Nanobody variants against a probable chorismate pyruvate-lyase

The surface this nanobody covers is a patch of helices and neighbouring loops on a probable chorismate pyruvate-lyase from Pseudomonadota. It combines small alanines and prolines with longer polar and charged side chains. All structures and binding effects here are computed, and none has been measured.

Target sequence: MKIRSSPFPFRAAWLPKPPASGAYRHWLVDNGSLTQRLRKHCAAFSVERVRQRWARPLPDEAMLLRMRPHERALLREVSLCCDGVQVVFAHSVLPRNSLRGAWHNLGRLGAKPLGAALFAHPEVVRTPLAFRKILPRHALYARAVEHLTERPACLWARRSVFMLHNAPILVTEVFLPGVLE

Starting nanobody: QVQLQESGGGLVQAGGSLRLSCAASGRTSSIAAMGWFRQAPGKEREFVAAVLWESGITYYADSVKGRFTISRDNAKNTVFLQMNSLKPEDTAVYYCAGLVEYTNTADQGKYNYWGKGTQVTVSS

Predicted starting complex, target first:
């Protein structure tokens, strides 16, 4: 996967490095395929709780993707699981123009890992990873912890934009305490 | 170990068609993707097409889009390359390759397993 600079600056809350991220750091900064790493890490890797809906992304996500106000995208959310335990909540934003064009193959993923298809593409480039501590008031927090029995005080997330012929997709991965076990 | 065996190469006139097959045997459960590469005389080996094993998603080099189709039969551990509207510049040795890692399918240096190759010759 070739990594190129984003044409957009980092947003104020998303940082180029994840300071004080502790045990999460080596997961956060790994530029390789998370899907591949989890398949090696887990005895039984699975993609679960697939949810897709047409909706407006978060304002900073829309700005990063150069979307117009009120424009809707396909929001794909899944739980990445190790041996039945949730370890990552993945939140992806797929603009309509991207799915109708360069990314048309992604419409049939179902429960299959999105990251595997993105990393396999010969022409895809990826922006550098950006990082954020996710506190309970953040919109992604509630979605990320929805099926957890205990609610952590904070979580760590990373994101990057995958580009194919100027068609963007945003992938955000929120790491859950289960990944540390 | 995985073993790959290509078949279906040969001589064909321009505008014709050929179908290549690649049968995989051995410890095939580790395969994430299968690809076809080709090497013409005096040229570097180049990417032709790939298919992700689990999802069936396909990728093609620009030079073959619309003319070539990659497909797979998971039950038989076999990948196919249907080559239509063949041109003299398609003349090459075609190699089947197996990829274990989820990575750029056009990056030949990442492929773990390679067949011996099959000659395709397109006469004008």

Numbering runs sequentially along each chain, without an antibody scheme. Every change is to the binder, and each variant is compared with the reference, the best design so far.

What does Y59→A/Y102→N do to the starting design?

Result: It is predicted to be very harmful, and no reliable complex emerges. In the reference, Y59 in CDR2 hydrogen-bonds to the backbone of target A117 and lies against A120, H121 and P122. Y102 in CDR3 covers target Q36, R39 and A116. Losing both rings probably removes much buried surface, though their shares cannot be separated.

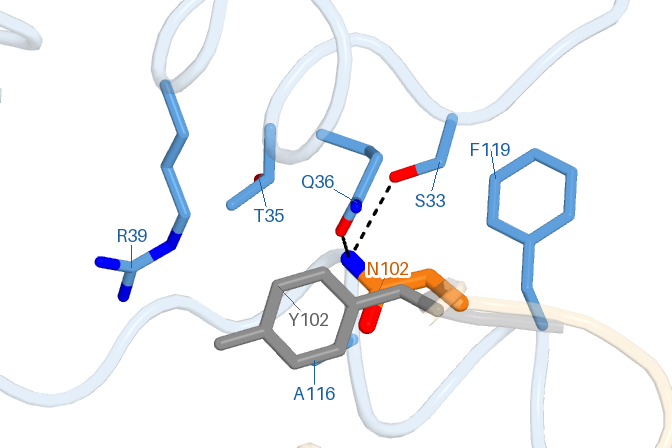
Y102→N near target Q36, R39 and A116, with the old side chain gray, the new one orange and the target blue. Only one of the repeated predictions is pictured each time, with dashes for its possible hydrogen bonds; the text goes by what most predictions agree on, which may be fewer bonds.

How does T103→L/T105→L in CDR3 fare?

Result: The pair is predicted to be strongly harmful, leaving the binder's placement uncertain. T103 only grazes target F119 and A120, but T105 holds A120 through hydrogen bonds from both backbone and side chain. Leucine lacks the hydroxyl and may be too large there.

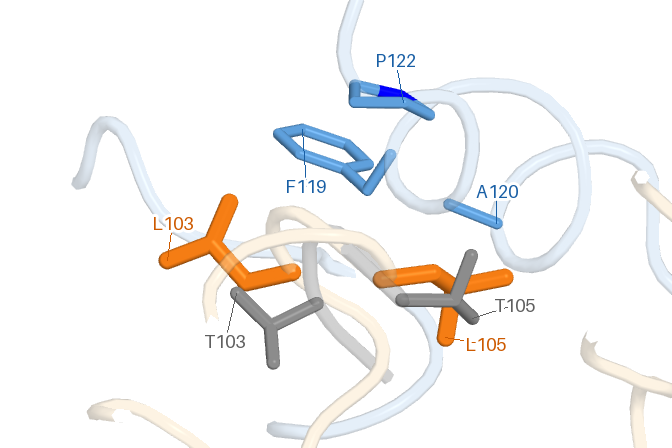
T103→L/T105→L beside target F119, A120 and P122.

What follows from T58→N in CDR2?

Result: This change is predicted to be harmless, with no real gain, so the reference stays. Both side chains merely brush target N105, suggesting that little depends on this contact.

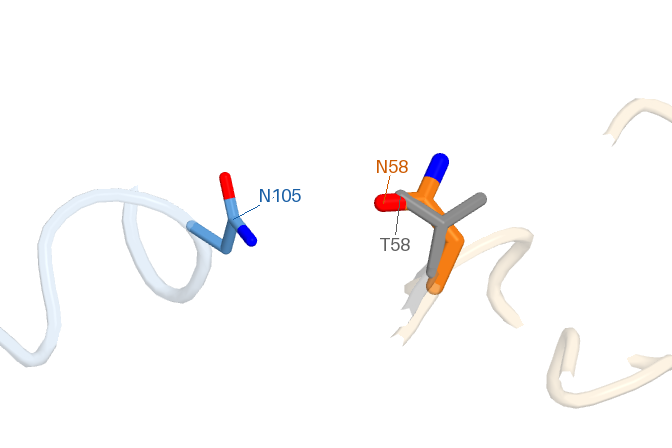
T58→N beside target N105.

What happens with Y59→I/T105→L?

Result: The variant is predicted to be severely harmful and yields no dependable binding geometry. Both original residues touch target A120 and hydrogen-bond to the target backbone. Their greasy replacements cannot make side-chain hydrogen bonds, which may explain the loss.

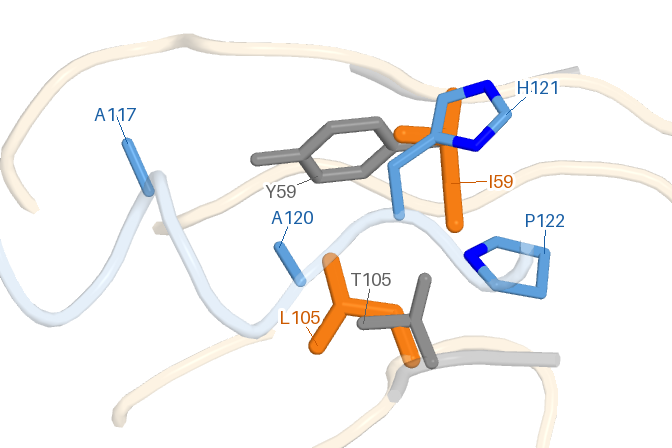
Y59→I/T105→L near target A117, A120, H121 and P122.

How does Y59→L/T103→M compare?

Result: It too is predicted to be very harmful, with no settled complex. Leucine supplies neither Y59's flat ring against target H121 and P122 nor its bond to A117. That is a plausible cause, but methionine may also contribute.

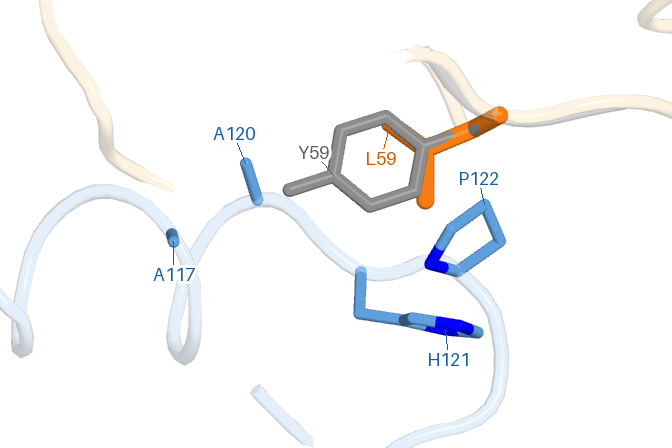
Y59→L laid onto the earlier design's pose, near target A117, A120, H121 and P122.

What is the effect of S55→F in CDR2?

Result: The change is predicted to be helpful, and it enters the reference. Serine touches target K112, whereas phenylalanine rests on P113 and A116 and hydrogen-bonds to K112 through its backbone. Binder I57 also gains contact with target K112 and A117, while binder L52 loses A117. The ring probably helps by covering exposed nonpolar surface.

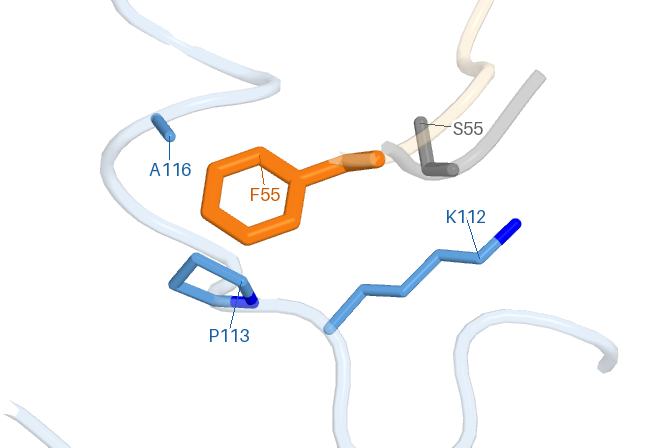
S55→F beside target K112, P113 and A116.

What comes of F55→T/T105→I?

Result: Together they are predicted to be highly harmful, and the binder finds no reliable position. Threonine is probably too short to replace the ring on target P113 and A116. Isoleucine keeps T105's branching but loses the hydroxyl that bonds to target A120.

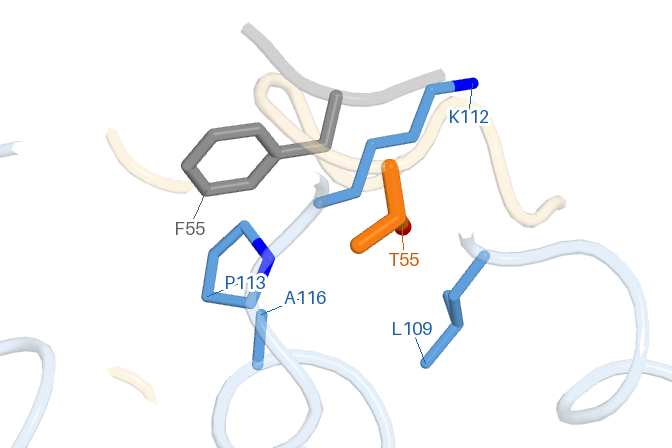
F55→T near target L109, K112, P113 and A116.

Where does Y102→W/T105→N lead?

Result: This pair is predicted to be very harmful, leaving no trustworthy complex. Tryptophan remains aromatic and asparagine polar, but both change shape. The fit of Y102 against target Q36 and R39, or of T105 against A120, may need more than similar chemistry.

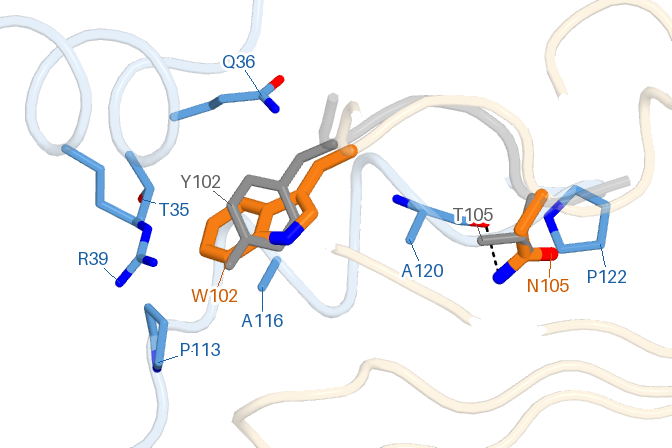
Y102→W/T105→N near target Q36, R39, A116 and A120.

What about Y59→W/N104→D?

Result: The combination is predicted to be severely harmful, with the binding geometry unresolved. N104 in CDR3 pairs backbones with target F119 and touches P122. Aspartate could put an unwelcome charge near backbone oxygens, while tryptophan may fit poorly where Y59 meets target A120 through P122.

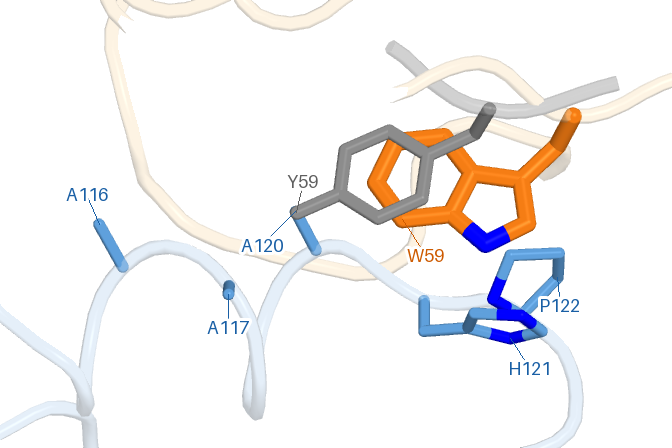
Y59→W near target A117, A120, H121 and P122.

How does T103→I/N104→Y turn out?

Result: It is predicted to be strongly harmful, again without a dependable complex. T103 has little target contact to lose, but tyrosine at 104 might crowd the close backbone pairing with target F119. Neither change is tested alone.

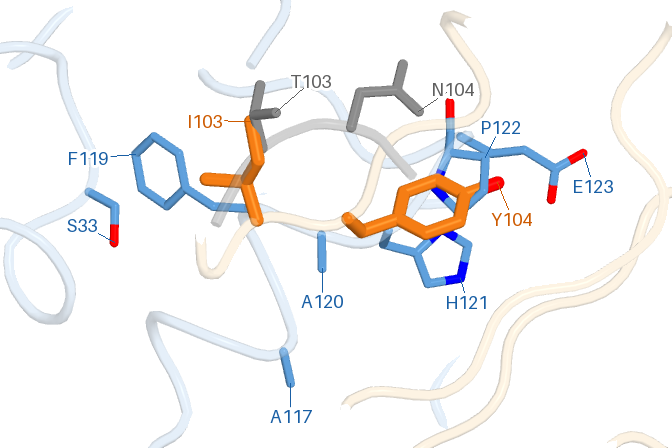
T103→I/N104→Y laid onto the earlier design's pose, near target F119, A120 and P122.

What does E54→D/T103→W do?

Result: The variant is predicted to be harmful. Aspartate in CDR2 keeps E54's salt bridge to target R39, and tryptophan only skims target F119 and A120, as threonine does. Binder Y102 gains contact with target T35 and a hydrogen bond to R39. However, binder N104 trades its backbone pairing with target F119 for a bond to the H121 backbone, possibly a costly shift.

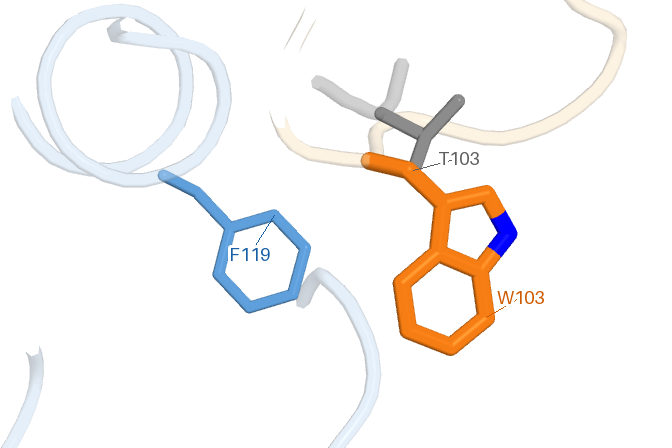
T103→W beside target F119.

What is the outcome of E54→Y/E101→Q?

Result: These changes are predicted to be harmful. Y54 still touches target R39 and Q101 in CDR3 still touches target Q36, but the salt bridges to R39 and K40 disappear. Binder F55 takes up contact with R39, while binder Y102 loses it and gains target S33. Removing two acids opposite a positive patch likely explains the setback.

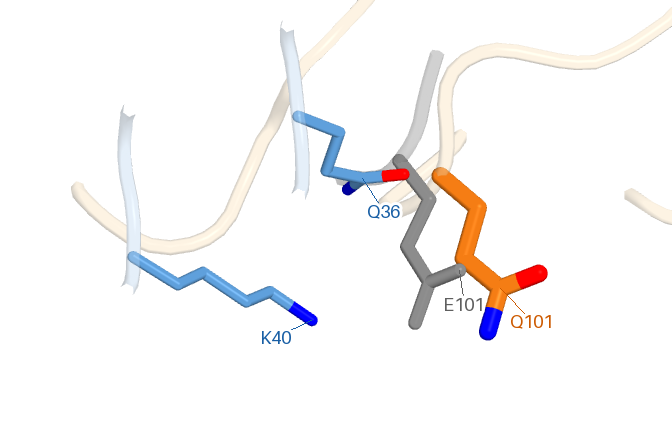
E101→Q beside target Q36 and K40.

How does CDR2 respond to F55→R/I57→S?

Result: The pair is predicted to be very harmful, and no convincing complex forms. In the reference, these hydrophobic residues cover target K112, P113, A116 and A117. Serine offers less surface, and arginine may be repelled by K112.

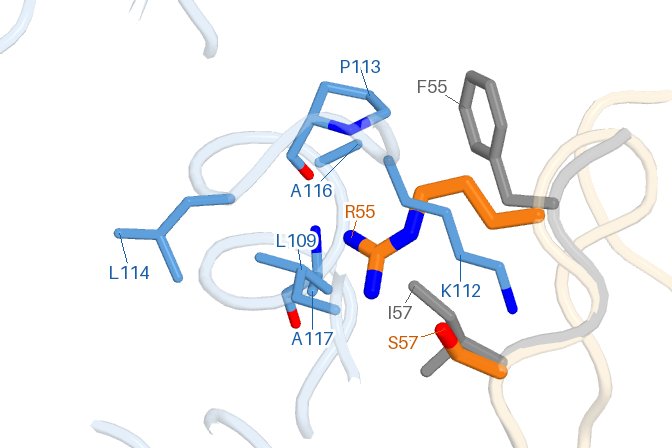
F55→R/I57→S laid onto the earlier design's pose, near target K112, P113, A116 and A117.

What happens with E101→D/T103→V?

Result: This variant is predicted to be helpful and becomes the reference. Aspartate keeps the salt bridge to target K40 but drops E101's contact with Q36. Valine, like threonine, only brushes target F119 and A120. These contacts do not explain the gain, and neither change can claim it alone.

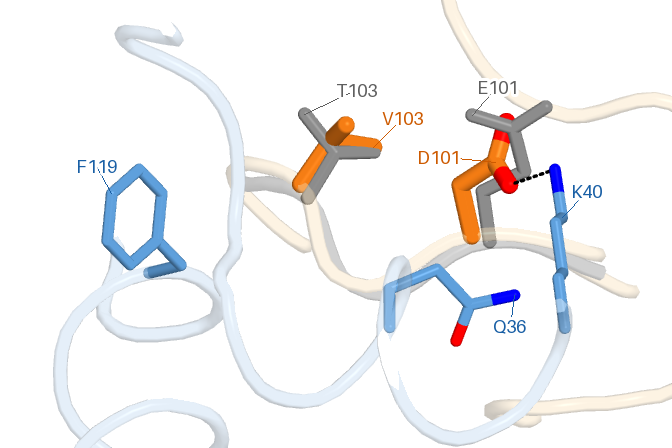
E101→D/T103→V near target Q36, K40 and F119.

What does I57→F/G109→S bring?

Result: It is predicted to be harmless but no improvement, so the reference stands. F57 keeps isoleucine's contacts with target K112 and A117 and adds target L109, while binder Y102 gains target S33. Binder position 109, in CDR3, makes no lasting contact as either residue. The added contacts bring no net benefit here.

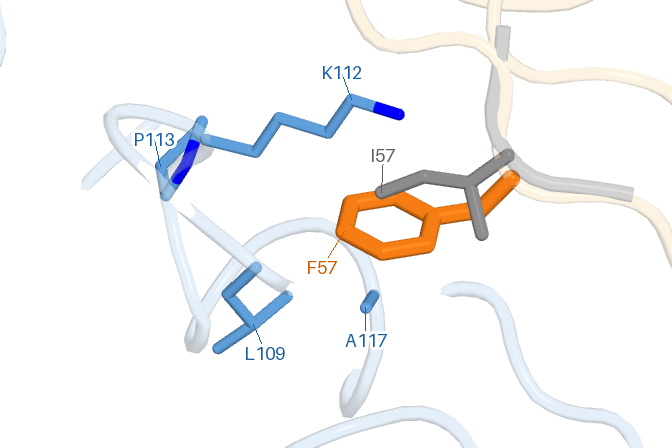
I57→F beside target L109, K112 and A117.

How does W53→L/I57→F in CDR2 fare?

Result: The pair is predicted to be very helpful, and both changes are kept. Position 53 has no stable target contact before or after. F57 retains target A117 and exchanges K112 for N105 and L109, while binder F55 spreads onto L109, K112 and A117. Binder L52 loses target A116, and the hydrogen bonds from binder Y59 to A117 and binder V100 to Q36 disappear. Since I57→F gives no gain alongside G109→S, leucine may let the loop seat both rings better, but this remains an inference.

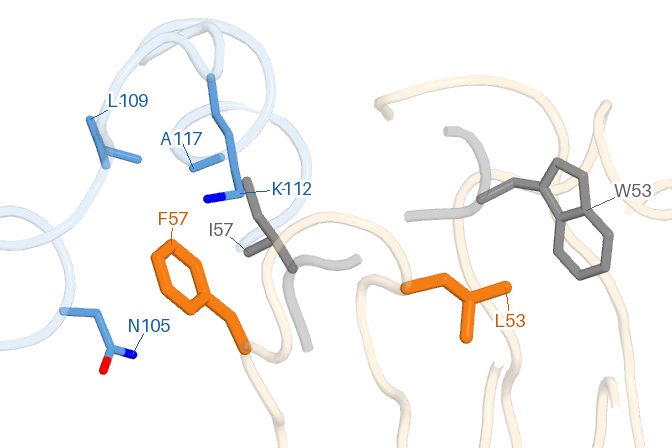
W53→L/I57→F near target N105, L109, K112 and A117.

The best design overall carries W53→L/S55→F/I57→F/E101→D/T103→V. It is predicted to bind far better than the start, with a confidently modelled interface.

Its sequence: QVQLQESGGGLVQAGGSLRLSCAASGRTSSIAAMGWFRQAPGKEREFVAAVLLEFGFTYYADSVKGRFTISRDNAKNTVFLQMNSLKPEDTAVYYCAGLVDYVNTADQGKYNYWGKGTQVTVSS

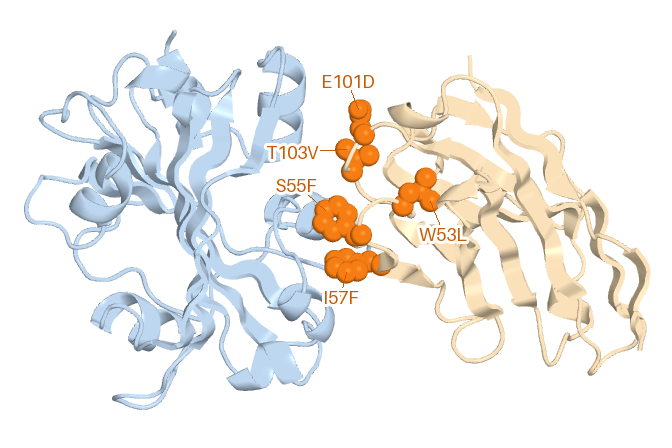
The whole final complex, with the target pale blue, the binder pale orange and side chains that differ from the start as orange spheres.

For this target, the predictions favor phenylalanines at binder positions 55 and 57, together with leucine at 53, to cover the patch around target L109, P113, A116 and A117. They favor keeping binder Y59, N104 and T105 against target F119 through P122, and Y102 against Q36 and R39. An acid at binder 101 suits target K40, and compact valine is accommodated at 103.

They argue against removing both acids at 54 and 101, or putting charged and small polar residues at 55 and 57 together. Every variant altering Y59, Y102, N104 or T105 is predicted to be very harmful. Each carries two changes, so individual blame is uncertain, but these positions look safest left alone.